# Shaping a nanobody against a MafI family immunity protein

The target was a MafI family immunity protein from Actinomycetes, possibly a single domain of it. All structures and outcomes here were computed, with each mutation judged from a predicted interface and nothing measured.

Target: MSPEEYLGAVKAVAWEAADYLPAERLAEVHSLIDHGEPAEGLCSLAWAIVNEQVQVPAALINAIYEFTAEVIEDEFMPTDLRKFQLSDGGR

Starting nanobody: QVQLQESGGGLVQAGGSLRLSCAASGYTDSIDIMGWYRQAPGKEREFVAAISWGGSTYYADSVKGRFTISRDNAKNTVYLQMNSLKPEDTAVYYCAASLKDRISVQYWGQGTQVTVSS

Computed backbone of the complex, before any changes:
């Protein structure tokens, strides 16, 4: 995946996240992505989900893990992110 | 400045298909991501699908497998192919675009009504 394709995918994840989180909580996420730190932006998004205690779709959480894998060390990610996965008809 | 114009909305029976189009005009050279949101009566606007300039796609869970987003960069146009439509897909569908140097949606279309009857 090229850097441009990666950035576009991260932006799309953040577009969906705005359905679940207030703009003030997404300000850091947006700033990190806009300033060339897209993986760090998704890490910040993961913490916003946990701190706001909002339920989000499984696909959003899966995308956060996919696009932070091998870039963000596990110790910087919240350990309980999956707790906030919506239990839709598929899990 | 960028203008977005949707088309293709309408009335369709459940199980049917529609194809939405959104053409961008104006200063389109800096557009990166284009996509679709929808708003049903009494509900908040929700994300549907997005596609980057390079062709990467992302879908809301509720539409994955039924909807396909695509784009024609030469025409600055994004498409949403909607198959296996359900009454729950009834909404106004809004085209959205962001610029290459920003994440947030910078431009919105006026919306096109999609109504799925049972």
């Amino acid at each position: 995946m090229s850097p441009e394709e990666y950035l576009g995918a991260v932006k799309a994840v953040a577009w969906e996240a705005a359905d679940y989180l207030p703009a003030e909580r997404l300000a850091e996420v947006h700033s990190l992505i806009d300033h060339g730190e897209p993986a760090e932006g998704l890490c910040s998004l993961a913490w916003a989900i946990v701190n706001e205690q909002v339920q989000v779709p499984a696909a959003l959480i899966n995308a956060i893990y996919e696009f932070t894998a091998e870039v963000i060390e596990d110790e910087f990610m919240p350990t309980d992110l999956r707790k906030f996965q919506l239990s839709d008809g598929g899990r | 400045q960028v203008q977005l114009q949707e088309s293709g909305g309408g009335l369709v029976q459940a199980g049917g298909s529609l194809r939405l189009s959104c053409a961008a005009s104006g200063y389109t050279d800096s557009i990166d991501i284009m996509g679709w949101y929808r708003q049903a009566p009494g509900k908040e606007r929700e994300f549907v699908a997005a596609i980057s300039w390079g062709g990467s796609t992302y879908y809301a869970d509720s539409v994955k497998g039924r909807f396909t987003i695509s784009r024609d960069n030469a025409k600055n146009t994004v498409y949403l192919q909607m198959n296996s439509l359900k009454p729950e897909d009834t909404a106004v569908y809004y085209c959205a675009a962001s610029l290459k140097d920003r994440i947030s949606v910078q431009y919105w279309g006026q919306g096109t009504q999609v109504t799925v009857s049972s």

Residues are numbered sequentially along each chain, not by an antibody scheme. The nanobody lay across the target helix carrying K11, W15 and E16. Binder I33, Y37, F47, A50, A96, S98 and V105 surrounded target W15, while binder D32 formed a salt bridge with target K11. In CDR2, Y58 rested on target A12, V13 and E16, and in CDR3, I103 reached target H30 and D34.

Each step mutated the incumbent, the best design so far, and was compared with it. Mutations always refer to the binder.

## Step 1. D32I/Y58R/S98I

D32I/Y58R/S98I was predicted to be deleterious. No reliable pose emerged, so the cause was uncertain. The mutations removed the acid paired with target K11, replaced the ring lying on target A12, V13 and E16, and added bulk beside target W15. The starting design remained the incumbent.

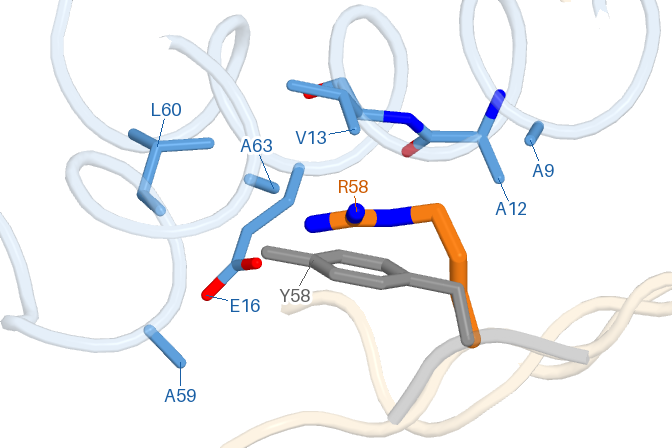
Y58R, laid onto the earlier pose, near target A12, V13 and E16, with the old side chain gray, the new one orange and target residues blue. Throughout, dashed lines are the polar contacts of just the one model drawn; the text goes by what most predictions agree on, which may be fewer bonds.

## Step 2. S56G/R102S

With S56G/R102S, the nanobody was expected to be a much stronger binder, and both mutations were carried forward. S56 in CDR2 had grazed target E5, and glycine also brushed G8 and A9, perhaps letting the loop sit closer to the helix. In CDR3, R102's backbone hydrogen bond to target K11 gave way to a light touch on H30. Binder Y37 gained a hydrogen bond to target D19, and Y58 reached target A59. Neither mutation could be credited alone.

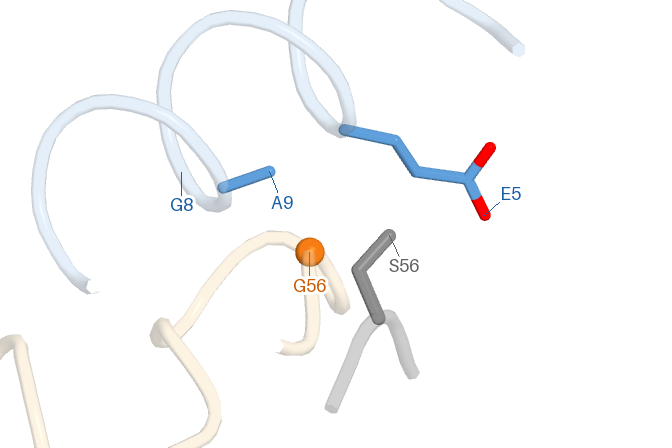
S56G beside target E5, G8 and A9.

## Step 3. A96L/S104R

A96L/S104R was predicted to be strongly deleterious and was dropped. Leucine still packed against target W15, while position 104 moved from the edge of target W15 and A18 onto H30. Binder V105 lost its contact with W15, suggesting that the larger side chains displaced CDR3.

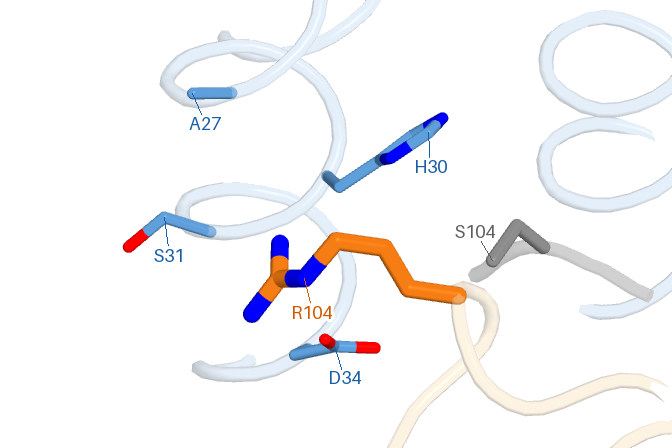
S104R near target H30 and D34, with the old binder laid onto the new pose.

## Step 4. G54I/G55E

The G54I/G55E variant was expected to be a weaker binder, so the incumbent stayed. Both CDR2 glycines had skimmed the acidic start of the target helix. Isoleucine added packing on target E4, L7 and G8, but glutamate found no lasting partner. Lost loop flexibility or repulsion from target E5 may have outweighed the new packing.

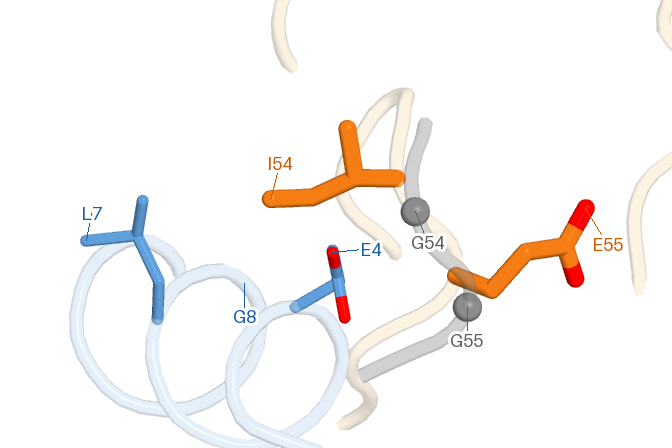
G54I/G55E with target E4, L7 and G8.

## Step 5. Y58S/S102D

Y58S/S102D was set aside as a predicted much weaker binder. Serine kept the hydrogen bond to target E16 and touched A12, but lost the ring's packing on target V13, E16, A59 and A63. Meanwhile, D102 brought a negative charge close to target D34. Both changes were plausible costs.

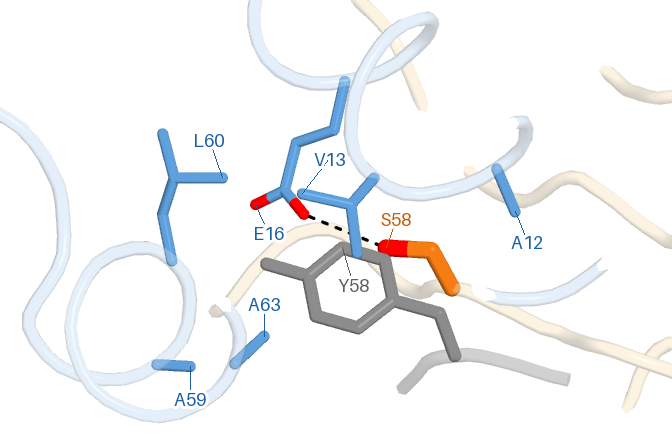
Y58S with target A12, V13, E16, A59 and A63.

## Step 6. I33W/S104F/V105L

I33W/S104F/V105L was predicted to be highly deleterious and was not kept. All three positions had bordered target W15, with binder I33 also against target K11, and all three grew. Crowding was a reasonable guess, but the variant had no dependable pose to confirm it.

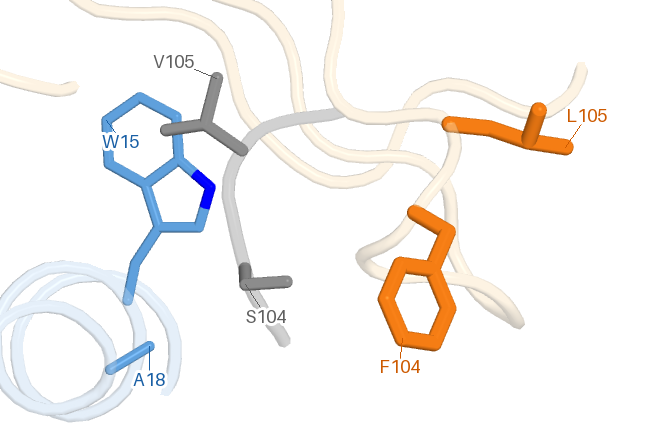
S104F/V105L, laid onto the earlier pose, near target W15 and A18.

## Step 7. D32G/G55R/Y59F

D32G/G55R/Y59F was expected to give a far weaker binder, leaving the incumbent in place. The complex could not be modelled with confidence. Binder G55 and Y59 had only grazed target E5 and A59, respectively, so removing the salt bridge to target K11 was the clearest chemical loss.

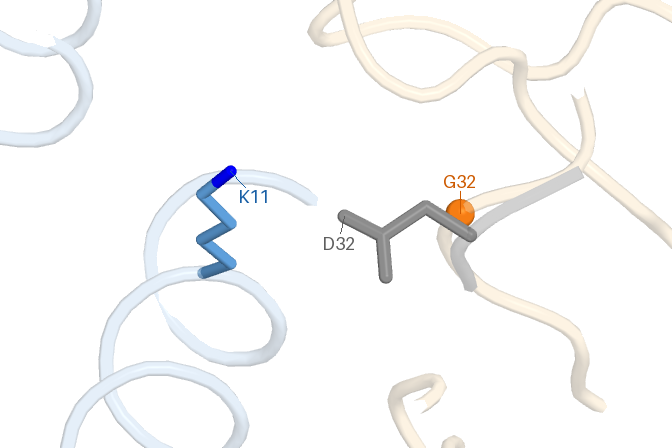
D32G beside target K11.

## Step 8. G35S/G55A

For G35S/G55A, the predicted effect was strongly deleterious, and the pair was discarded. The glycines had lightly touched target W15 and E5, respectively, and the variant's placement was uncertain. Even a small side chain at position 35 may have intruded on the space for the tryptophan.

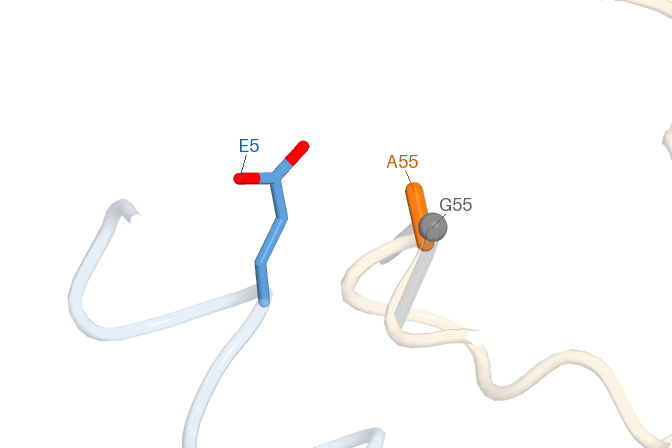
G55A, laid onto the earlier pose, near target E5.

## Step 9. G56N/Y59H

G56N/Y59H was predicted to be very deleterious and was rejected. Asparagine formed a hydrogen bond to the backbone of target E5, while histidine lost the tyrosine's faint contact with target A59. Binder Y37 let go of target D19, and S98 lost a hydrogen bond to target W15. A side chain at position 56 may have shifted the fit, which would agree with step 2.

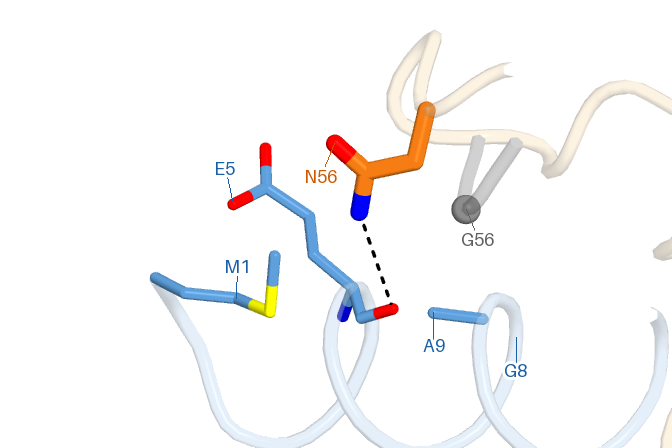
G56N with target E5, G8 and A9.

## Step 10. A96V/A97M/I103T

A weaker binder was expected from A96V/A97M/I103T, and the incumbent stood. V96 still packed on target W15, and position 97 still only grazed it. Threonine traded binder I103's packing on target A14 for contacts with target K11 and I33, and added hydrogen bonds to H30 and W15. However, binder Y37 stopped packing on W15 and D19, which may have cancelled those gains.

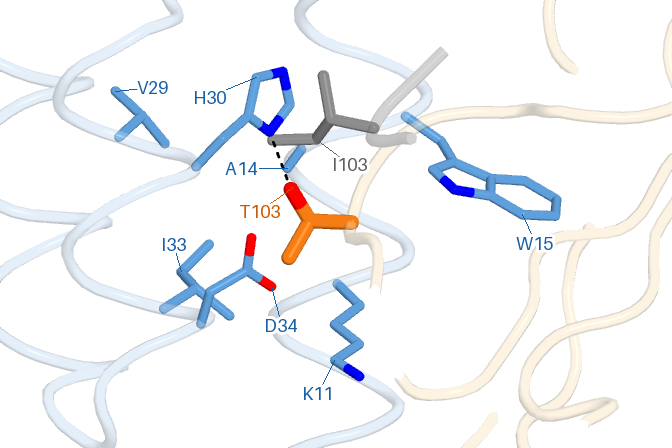
I103T among target K11, A14, W15, H30 and I33.

## Step 11. D32Y/I33Q/K100E

D32Y/I33Q/K100E was predicted to be severely deleterious and went no further. No trustworthy pose was found. In CDR1, the mutations removed the charge partner of target K11 and put a polar amide where isoleucine had packed on K11 and W15. Binder K100 had held no persistent contact.

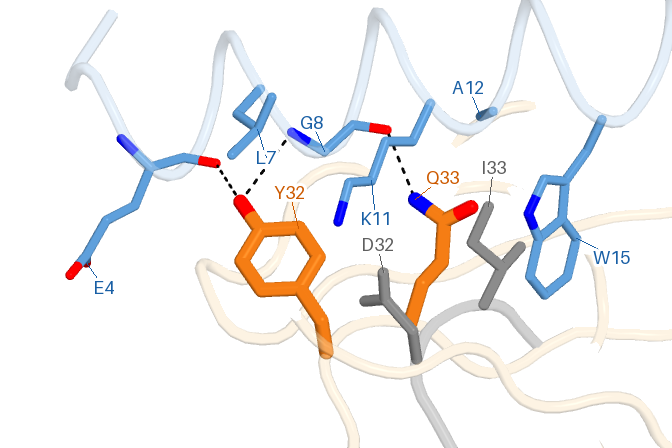
D32Y/I33Q near target K11, A12 and W15.

## Step 12. D32A/S52L/V105N

The D32A/S52L/V105N variant, expected to be a much weaker binder, was also dropped. Its pose was unresolved, leaving several suspects. Alanine could not pair with target K11, leucine needed more room where serine had lain against target G8, and asparagine replaced a nonpolar contact with target W15.

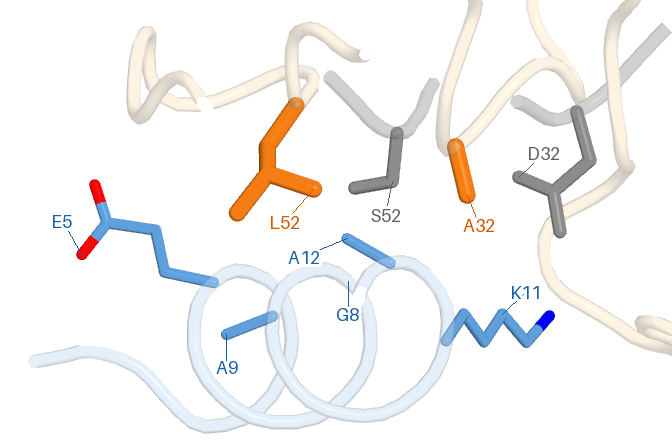
D32A/S52L near target G8 and K11.

## Step 13. A50E/I103V

A50E/I103V was predicted to be strongly deleterious, so nothing was carried forward. Binder A50 had packed on target W15, and I103 on target A14 and H30. Burying a charge beside the tryptophan seemed costlier than shortening an isoleucine, though without a credible pose this remained an inference.

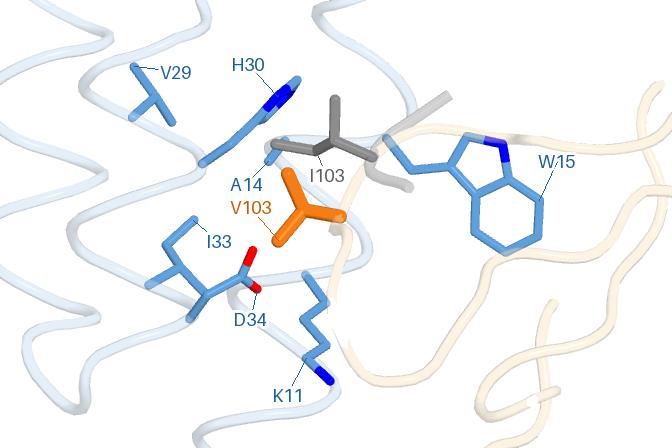
I103V near target A14, W15 and H30.

## Step 14. D32W/S102N

With D32W/S102N, a far weaker binder was expected, and the incumbent was retained. Tryptophan packed against target K11 in place of the salt bridge, and asparagine lost the serine's slight contact with target H30. This suggested that nonpolar contact with the lysine was a poor substitute for charge pairing.

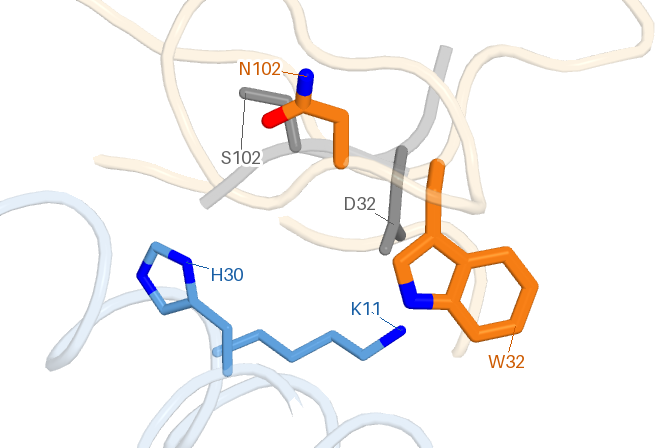
D32W/S102N with target K11 and H30.

## Step 15. G35F/I103Y

G35F/I103Y was discarded after being predicted to be highly deleterious. It put rings where glycine had skimmed target W15 and isoleucine had fitted against target A14 and H30. Either might have been too bulky, but no convincing pose was available to show a clash.

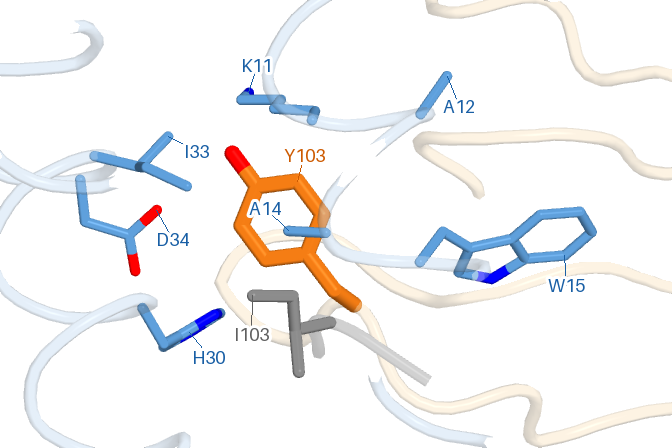
I103Y, laid onto the earlier pose, near target A14, W15 and H30.

## Step 16. G55R/Y58H/V105L

G55R/Y58H/V105L was predicted to be beneficial and became the incumbent. Histidine kept the tyrosine's packing on target A12, V13, E16 and A59 and its hydrogen bond to E16, while giving up L60 and A63. R55 only grazed target E5, although its charge suited that acidic patch, and L105 made no stable contact. Binder A50 gained packing on target A12, and Y37 switched its hydrogen bond from target D19 to the W15 backbone.

The contacts did not single out a cause. G55R and V105L had appeared in steps 7 and 6, showing that a rejected combination need not rule out each member.

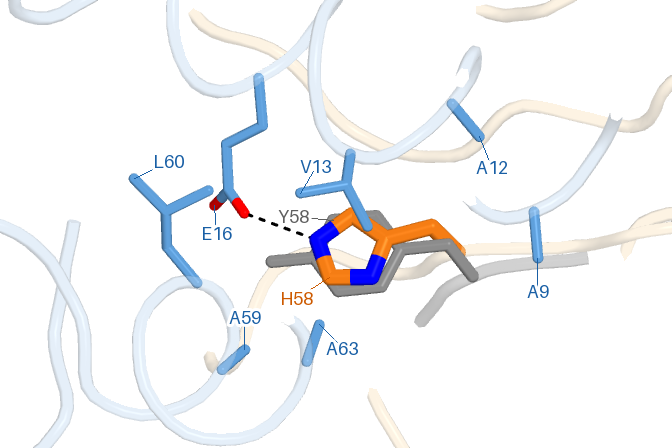
Y58H with target A12, V13, E16 and A59.

## Step 17. I33V/D101N/Q106N

I33V/D101N/Q106N was expected to make a much weaker binder and was not adopted. Valine kept target K11 and W15 but lost A12. Position 101 still just touched target D34, and N106 added a hydrogen bond to the packing that glutamine had made on target W15. Elsewhere, binder Y37, F47 and D61 lost hydrogen bonds to target W15, D19 and A58, respectively, possibly loosening the framework's hold.

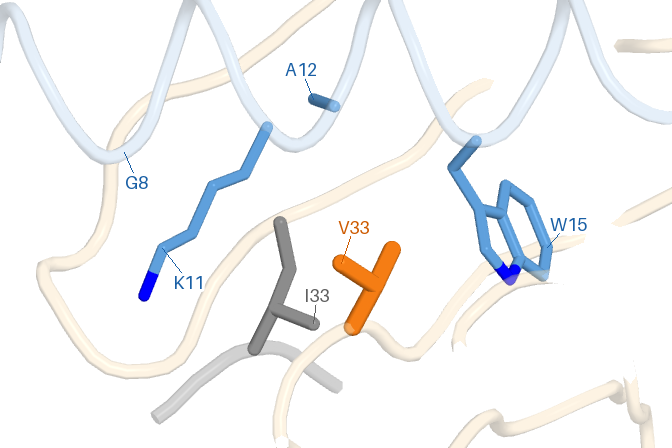
I33V with target K11, A12 and W15.

## Step 18. I33V/S102Q

The I33V/S102Q variant was expected to be a stronger binder, and both mutations were kept. Valine again packed on target K11 and W15 without A12, and glutamine, like serine, only brushed target D34. These contacts did not explain the gain. Since I33V was shared with step 17, the difference between those variants lay at positions 101, 102 and 106.

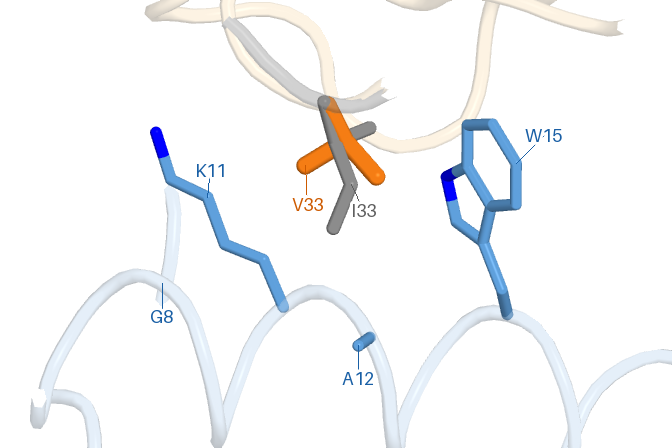
I33V beside target G8, K11, A12 and W15.

## The final design

The step 18 design was the best overall and was expected to be a much stronger binder than the start. It carried I33V, G55R, S56G, Y58H, R102Q and V105L, and its interface was confidently predicted.

Final nanobody: QVQLQESGGGLVQAGGSLRLSCAASGYTDSIDVMGWYRQAPGKEREFVAAISWGRGTHYADSVKGRFTISRDNAKNTVYLQMNSLKPEDTAVYYCAASLKDQISLQYWGQGTQVTVSS

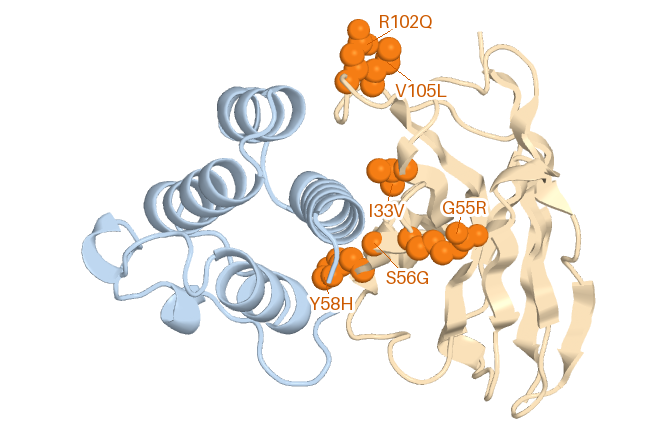
The final complex, with the target pale blue, the binder pale orange and side chains that differ from the start as orange spheres.

## What the predictions favor

Target W15 was the centre of the interface. The predictions favored surrounding it with binder aromatics Y37 and F47, compact V33, A50, A96 and S98, and Q106, with glycine left at 35. Target K11 was best matched by an acid at binder position 32, as every variant lacking D32 fared worse.

Across target A12, V13 and E16, the favored residue at binder 58 was a ring able to hydrogen-bond, histidine or tyrosine. Small residues at 52 and 56 suited the helix surface around target G8, while I103 and a neutral polar residue at 102 suited the region around target H30 and D34. At the rim of the final interface, binder D61 hydrogen-bonded to the backbone of target A58 and A59, and E46 paired with target R91.

Because mutations always came in groups, these preferences remained inferences. The predictions argued against bulk or buried charge in the pocket for target W15, new acids near target E5 or D34, and extra hydrogen bonds gained at the expense of the existing fit.